Biochemist: The target is a NifU C-terminal domain-containing protein of the NIF iron-sulfur cluster assembly system, from the Terrabacteria group. Its site spans helices and neighbouring loops, and the binder is an antibody Fv, numbered sequentially along each chain.

Target: MKDKEIEKKINEVLDKIRPYLENDGGSVKFNRYENGVVYVTLVGACAGCPLASSTLEDGIETALVNEIPEVIKVINEN

Starting binder: VH: QVQLVQSGAEVKKPGASVKVSCETSGYSLTTPGISWVRQAPGHGLEWMGWIIAFVGMTNYAQKLQGRVTMTTDTSTSTAYMELRSLRSDDTAVYYCARFGLILHTLLYWGQGTLVTVSS VL: DIQMTQSPSSVSASVGDRVTITCRASQGIDKYLAWFQHKPGKAPKLLIYAASNLHSGVPSRFSGSGSGTDFTLTISSLQPEDFATYYCQQQAQTPQTFGQGTRLEIK

Computed backbone of the complex, before any changes:
């Protein structure tokens, strides 16, 4: 599958997740996809919030890996 | 306005299981997470665990690990908590609460479900 | 696990009184603490989140303060509807433990 097709699927999954985040005043921005790795920015998440980063990163990764076989990892760039 | 509506009271015998439902009423289908909290008679509030609605990811209190299962059905905006191998000290009012994914604050609560475990 | 200890266990007060309830964490939790009000037969209600932020719709007579291990809920002038049990809960790590509760009763 070409990278542009994979990026389209990534954004479709993130669009399904985004309303859940926006209910909490946050969001997720897609940055890029490279070699099975999805890079995102978690908008609105505080850097020191102890439960947010693990819950959001693990949740987004689980959602993407389940729906898109090419995805192996999600990295939060902030 | 947000409401969480729980299933009705239940009476169970030791060793049985109970499954409590929690439906978001008048609220968006985008409920991000549900925590379950219980209160035994004469006691305070006890955190049981949470589930992230979209992905089904869970975190359970260690003392309940192996006896509790939390699930969601996003098509009906309903969360479920199942507690197995019931004991008399599981008699409690069980609450569901919507939490925000950023701070994990329990923003809105269901009305509670009394589960009585007696022989 | 982080233990949360509330003081006092109960308090008797009159309408118009100022009441202070404290919550102490067994280890540092920064500002990640919430306060709840719970009346018999009703669901708990969020009052304060992140130690000092008033939840939407909560009267301004409620305030919270503290960080680290010591936290305070203050009701500046008690109203008849404020007689309830109050709980703190930490949001620093799982399990997200509650204090044992403080029962506020009419004098």
């Amino acid at each position: 599958m070409k990278d542009k097709e994979i990026e389209k699927k990534i954004n479709e999954v993130l669009d399904k997740i985004r309303p859940y985040l926006e209910n909490d005043g946050g969001s997720v921005k897609f940055n890029r996809y490279e070699n099975g790795v999805v890079y995102v920015t978690l908008v609105g998440a505080c850097a020191g919030c102890p439960l947010a980063s693990s819950t959001l990163e693990d949740g987004i990764e689980t959602a993407l890996v389940n729906e898109i076989p090419e995805v192996i990892k999600v990295i939060n760039e902030n | 306005q947000v409401q969480l509506v729980q299933s009705g009271a239940e009476v169970k015998k030791p060793g049985a299981s109970v499954k409590v439902s929690c439906e978001t009423s008048g609220y968006s289908l985008t409920t991000p997470g549900i925590s379950w909290v219980r209160q035994a008679p004469g006691h305070g509030l006890e955190w049981m665990g949470w589930i992230i609605a979209f992905v089904g990811m869970t975190n359970y209190a260690q003392k309940l690990q192996g006896r509790v299962t939390m699930t969601t059905d996003t098509s009906t905006s309903t969360a479920y908590m199942e507690l197995r191998s019931l004991r008399s000290d599981d008699t409690a009012v069980y609450y569901c609460a919507r939490f925000g994914l950023i701070l994990h604050t329990l923003l809105y609560w269901g009305q509670g479900t009394l589960v009585t475990v007696s022989s | 696990d982080i233990q949360m200890t509330q003081s006092p266990s109960s308090v008797s007060a009159s309408v118009g009184d100022r009441v202070t309830i404290t919550c102490r964490a067994s280890q540092g939790i920064d500002k990640y603490l919430a306060w709840f009000q719970h009346k018999p037969g009703k669901a708990p209600k969020l009052l304060i989140y992140a130690a000092s932020n008033l939840h939407s719709g909560v009267p301004s007579r409620f305030s919270g303060s503290g960080s680290g291990t010591d936290f305070t809920l203050t009701i500046s002038s008690l109203q008849p509807e404020d007689f309830a049990t109050y709980y703190c809960q930490q949001q620093a790590q799982t399990p997200q433990t509650f204090g044992q509760g403080t029962r506020l009763e009419i004098k």

Structural biologist: All structures and outcomes here are computed, with no experimental confirmation. Each step is compared with the template, the best design so far.

Biochemist: What is the net effect of heavy-chain L101Y with light-chain T94Y?

Structural biologist: A predicted loss in binding. L101 packs against target L56 and makes a backbone hydrogen bond to target D24, while T94 only grazes target L51. The variant cannot be placed reliably, and neither mutation can be singled out.

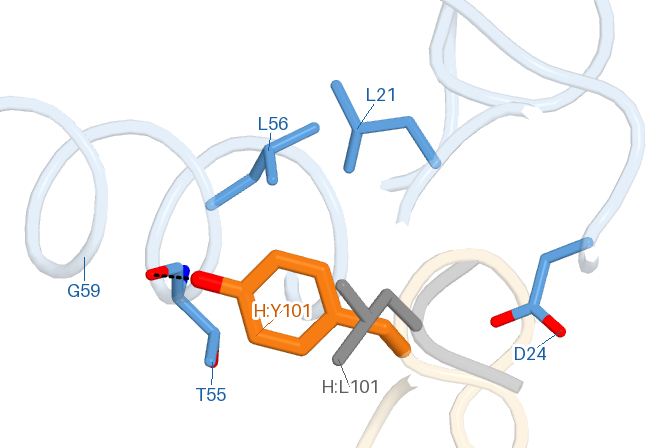
Heavy-chain L101Y, with the old side chain gray, the new one orange, and target L21, D24, T55 and L56 blue. Only one of the repeated predictions is pictured each time, with dashes for its possible hydrogen bonds; the text goes by what most predictions agree on, which may be fewer bonds.

Biochemist: Would heavy-chain F54L bind better or worse than the template?

Structural biologist: Worse, as modelled. F54 rests against target I17, Y20 and A63. The new pose is uncertain, but leucine may cover that hydrophobic patch less fully.

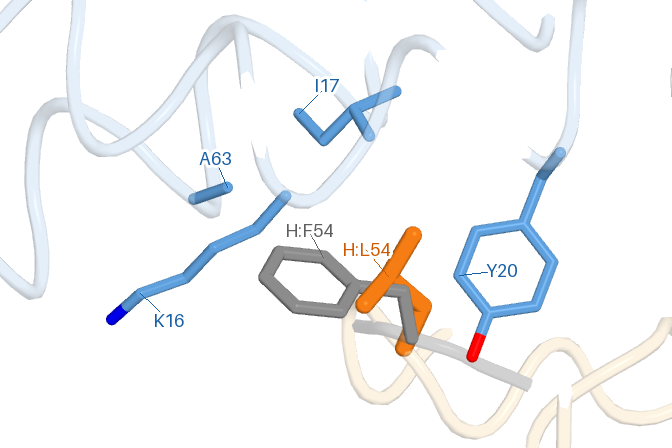
Heavy-chain F54L beside target I17, Y20 and A63.

Biochemist: Does heavy-chain P32S tend to improve or spoil binding?

Structural biologist: It is predicted to spoil it. Proline lies against target Y20, and serine yields no dependable pose. Proline's nonpolar ring or its rigidity may matter.

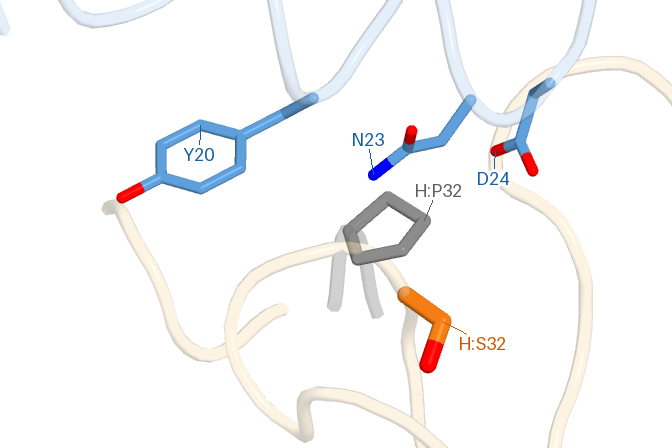
Heavy-chain P32S with target Y20, N23 and D24.

Biochemist: What is the net effect of heavy-chain V55N?

Structural biologist: A large predicted loss. Valine sits on target G59 and A63. Asparagine's placement is unclear, but that surface probably offers its amide few partners.

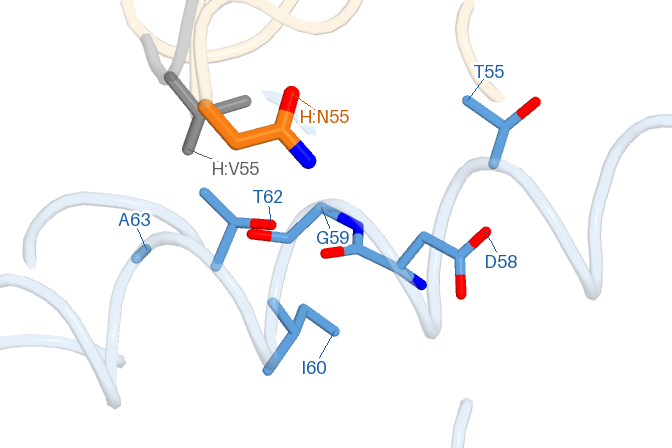
Heavy-chain V55N, overlaid on the earlier pose, near target G59 and A63.

Biochemist: Would heavy-chain T30S bind better or worse?

Structural biologist: Neither; the prediction is about the same, so the template stays. Threonine brushes target Y20 and serine makes no steady contact, while heavy-chain L101 gains contact with that tyrosine. The methyl group seems dispensable here.

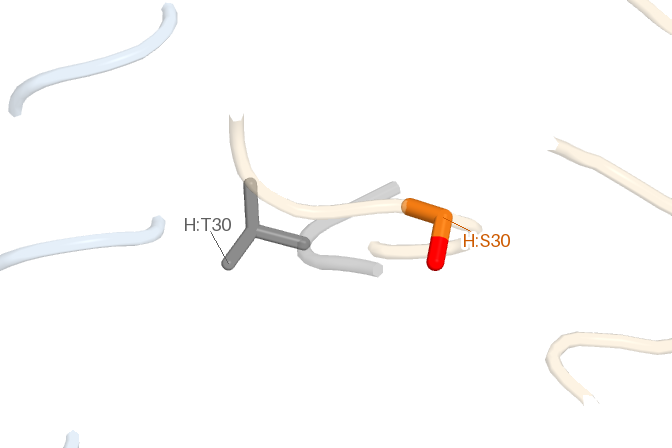
Heavy-chain T30S, with the old binder overlaid on the new pose.

Biochemist: Do heavy-chain F54Y and I102L together improve or spoil binding?

Structural biologist: They are expected to spoil it. One adds a hydroxyl at the target's I17 and Y20 patch; the other reshapes a side chain touching target D24 and A45. With no trustworthy pose, either could be responsible.

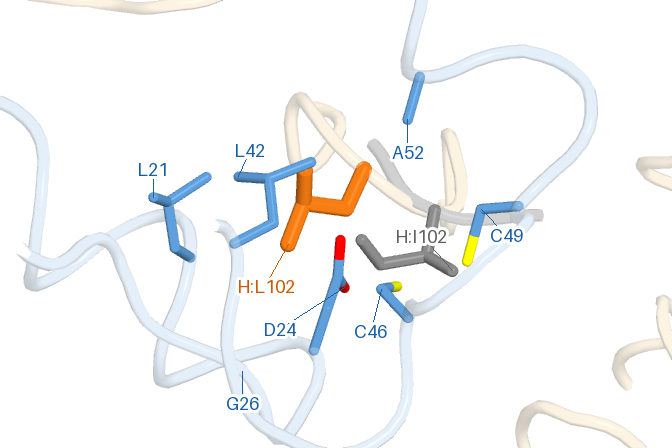
Heavy-chain I102L among target L21, D24, G26 and C46.

Biochemist: What does heavy-chain T30I do on balance?

Structural biologist: It weakens predicted binding and leaves the pose uncertain. Threonine's faint contact with target Y20 does not explain why.

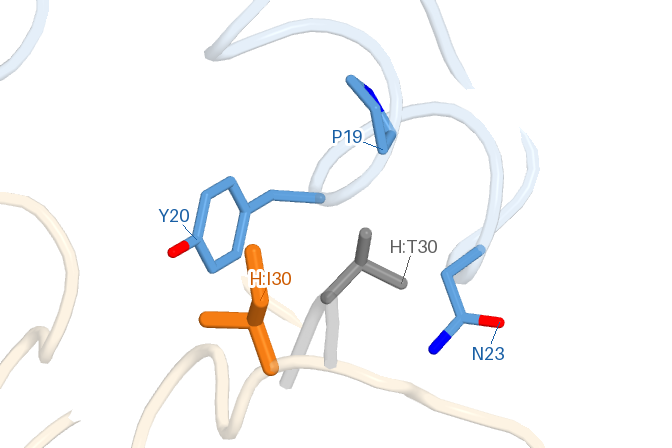
Heavy-chain T30I near target P19, Y20 and N23.

Biochemist: Would heavy-chain I52D bind better or worse?

Structural biologist: Far worse, by prediction. Isoleucine only skims target T55, and the variant has no reliable pose. Partly burying a charge beside the interface may be costly.

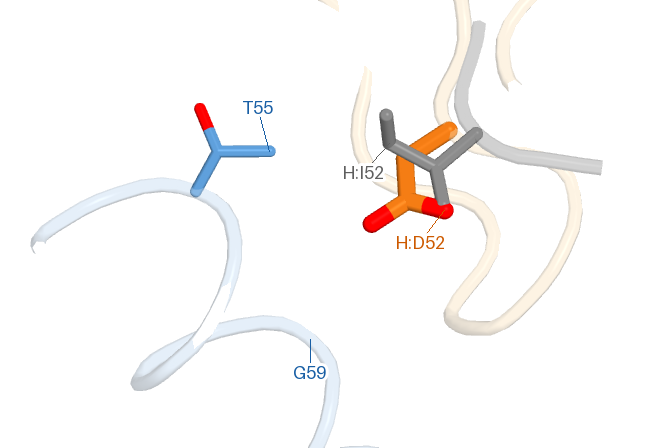
Heavy-chain I52D, overlaid on the earlier pose, near target T55 and G59.

Biochemist: Does heavy-chain I102F with light-chain Q91N improve or spoil binding?

Structural biologist: It greatly improves predicted binding, and both mutations enter the template. Isoleucine touches target D24 and A45, whereas phenylalanine reaches target L21, D24, G26, C46, A47, A52 and L56. Heavy-chain L101 also gains packing against target Y20 and D24.

Light-chain residue 91 grazes target P50 and L51 before and after. The likelier cause is therefore the ring filling a largely nonpolar pocket, though the pairing prevents proof.

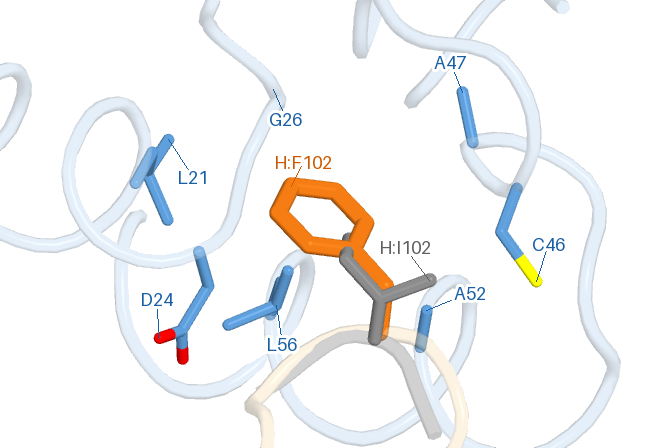
Heavy-chain I102F among target L21, D24, C46, A52 and L56.

Biochemist: What is the net effect of heavy-chain F54S and G100S?

Structural biologist: A large computed loss, with no dependable pose. F54S removes the ring from target I17 and Y20, while G100S adds a side chain near target D24. Lost packing is plausible, but either could contribute.

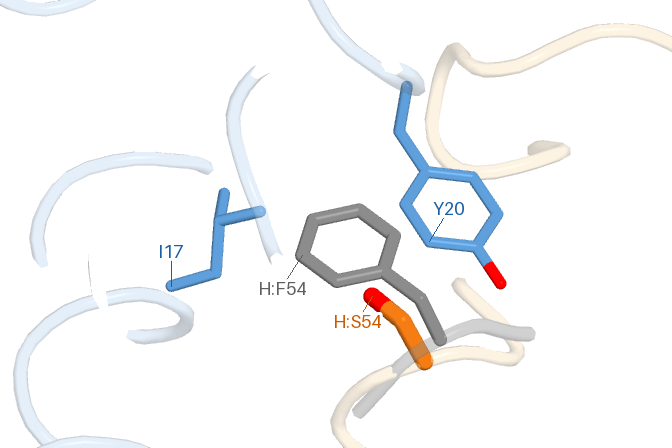
Heavy-chain F54S, overlaid on the earlier pose, beside target I17 and Y20.

Biochemist: Would heavy-chain Y27L with F102H bind better or worse?

Structural biologist: Far worse in the prediction. Y27 hardly reaches target N23, whereas F102 fills the pocket by target L21 and L56. Polar histidine may suit that pocket poorly, but its placement is uncertain and its effect is not isolated.

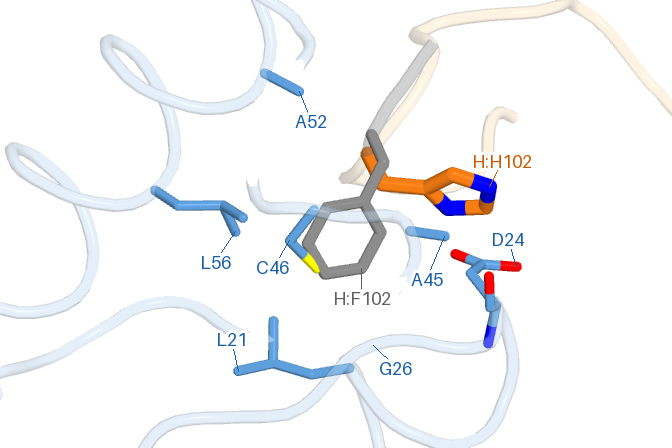
Heavy-chain F102H among target L21, D24, A52 and L56.

Biochemist: Does heavy-chain G100H improve or spoil binding?

Structural biologist: It spoils modelled binding. Glycine just brushes target D24; histidine packs against it and hydrogen-bonds to its backbone, and heavy-chain H104 gains target A52. However, heavy-chain F102 loses target A47, and heavy-chain L103 loses target C46 and C49, which may outweigh the gains.

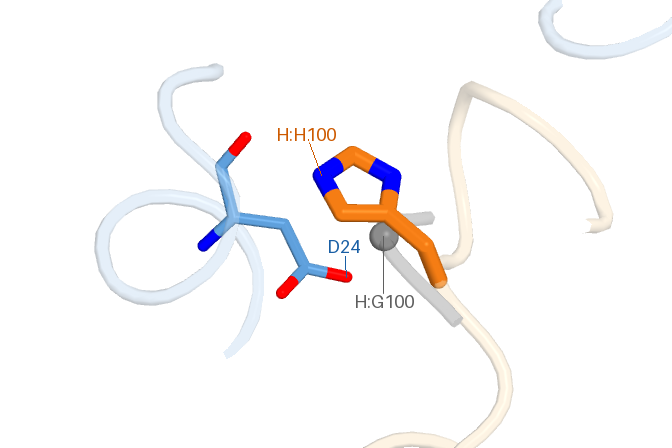
Heavy-chain G100H beside target D24.

Biochemist: What is the net effect of heavy-chain L29I and F54Q?

Structural biologist: A large predicted loss. L29 lies against target P19 and N23, and F54 against target I17 and Y20. The new contacts are uncertain; altered branching and a polar replacement for the ring could both disturb packing along this helix.

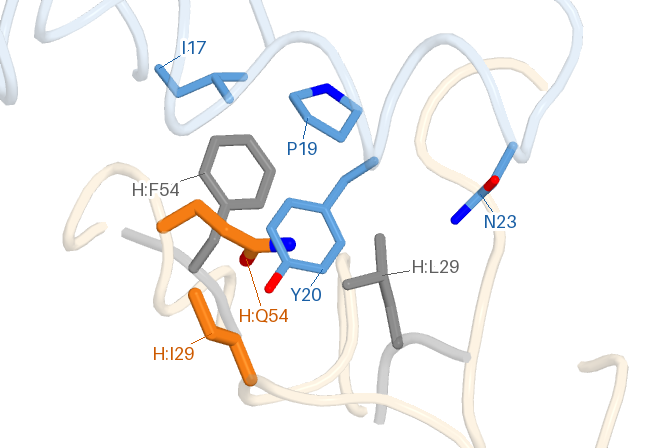
Heavy-chain F54Q and L29I with target I17, P19, Y20 and N23.

Biochemist: Would heavy-chain F99L with light-chain T94I bind better or worse?

Structural biologist: Far worse, as computed. Residue 99 loses its faint contact with target D24, and residue 94 still skims target L51. In the heavy chain, V55 gains target T62, but W50, M57 and F102 lose target T55, G59 and A52, respectively. The damage may be indirect, through shifted loops.

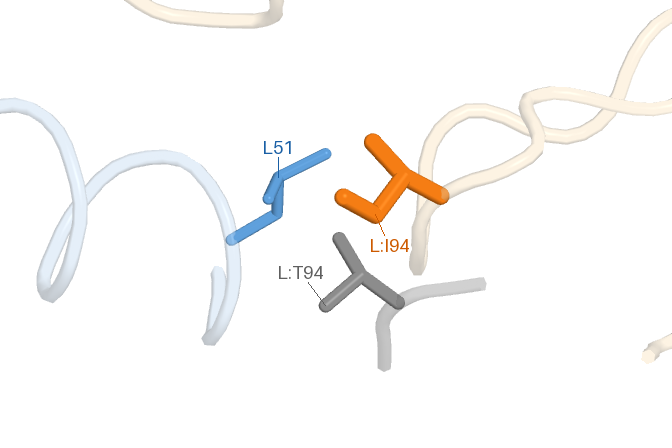
Light-chain T94I near target L51.

Biochemist: Does heavy-chain V55L with light-chain T94D improve or spoil binding?

Structural biologist: It improves predicted binding, and both join the template. Valine touches target G59 and A63; leucine keeps G59 and trades A63 for target I17. Heavy-chain M57 loses target D58, and light-chain D94, like threonine, only grazes target L51. Leucine's longer hydrophobic reach may help, but aspartate could contribute too.

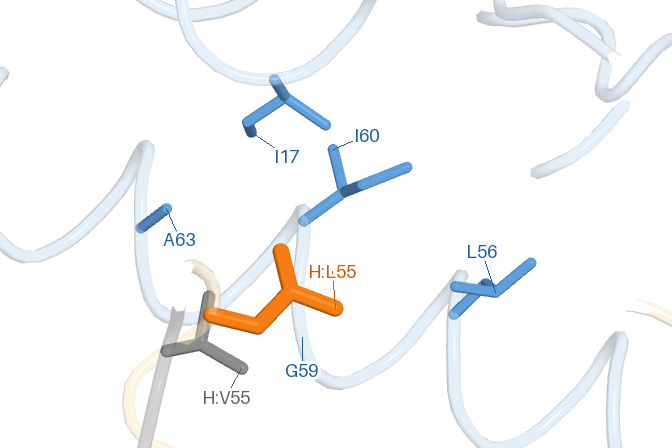
Heavy-chain V55L among target I17, G59, I60 and A63.

Biochemist: What is the net effect of heavy-chain G100H on this template?

Structural biologist: A predicted gain, so it is kept. Histidine again replaces glycine's faint contact with packing and a hydrogen bond to target D24's backbone. Heavy-chain F102 and L103 still lose target A47 and C49, respectively.

Now, however, heavy-chain T30 hydrogen-bonds to target Y20, heavy-chain L55 reaches target I60, and heavy-chain L101 reaches target L21. The two templates differ only by heavy-chain V55L and light-chain T94D, so one or both apparently let histidine fit.

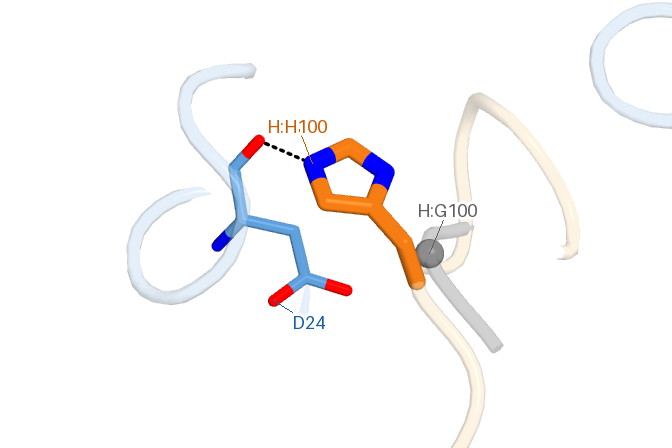
Heavy-chain G100H with target D24.

Biochemist: Which design is best overall?

Structural biologist: The one carrying heavy-chain V55L, G100H and I102F with light-chain Q91N and T94D. It is predicted to bind far better than the start, with a confidently modelled interface.

Final binder: VH: QVQLVQSGAEVKKPGASVKVSCETSGYSLTTPGISWVRQAPGHGLEWMGWIIAFLGMTNYAQKLQGRVTMTTDTSTSTAYMELRSLRSDDTAVYYCARFHLFLHTLLYWGQGTLVTVSS VL: DIQMTQSPSSVSASVGDRVTITCRASQGIDKYLAWFQHKPGKAPKLLIYAASNLHSGVPSRFSGSGSGTDFTLTISSLQPEDFATYYCQQNAQDPQTFGQGTRLEIK

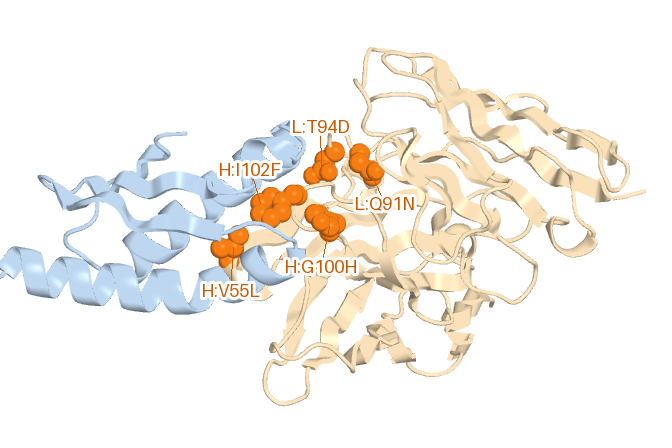
The final complex, with the target pale blue, the binder pale orange and the mutated side chains as orange spheres.

Biochemist: What does this target want from a binder?

Structural biologist: The predictions favor hydrophobic heavy-chain packing: phenylalanine at 102 against target L21 and L56, phenylalanine at 54 against target I17 and Y20, and leucines at 55 and 101 alongside. Target D24 is the polar anchor, forming a salt bridge with heavy-chain R98 and hydrogen bonds with heavy-chain H100 and the L101 backbone. Heavy-chain W50 and M57 cover target T55, while light-chain Y32 and Q96 cover target C49 to L51.

They disfavor heavy-chain mutations that put serine at 32, aspartate at 52, asparagine at 55 or isoleucine at 30, and every variant lacking F54 fares worse. Histidine at 100 is favored only once heavy-chain L55 and light-chain D94 are present, so a rejected mutation can deserve another try when its surroundings change.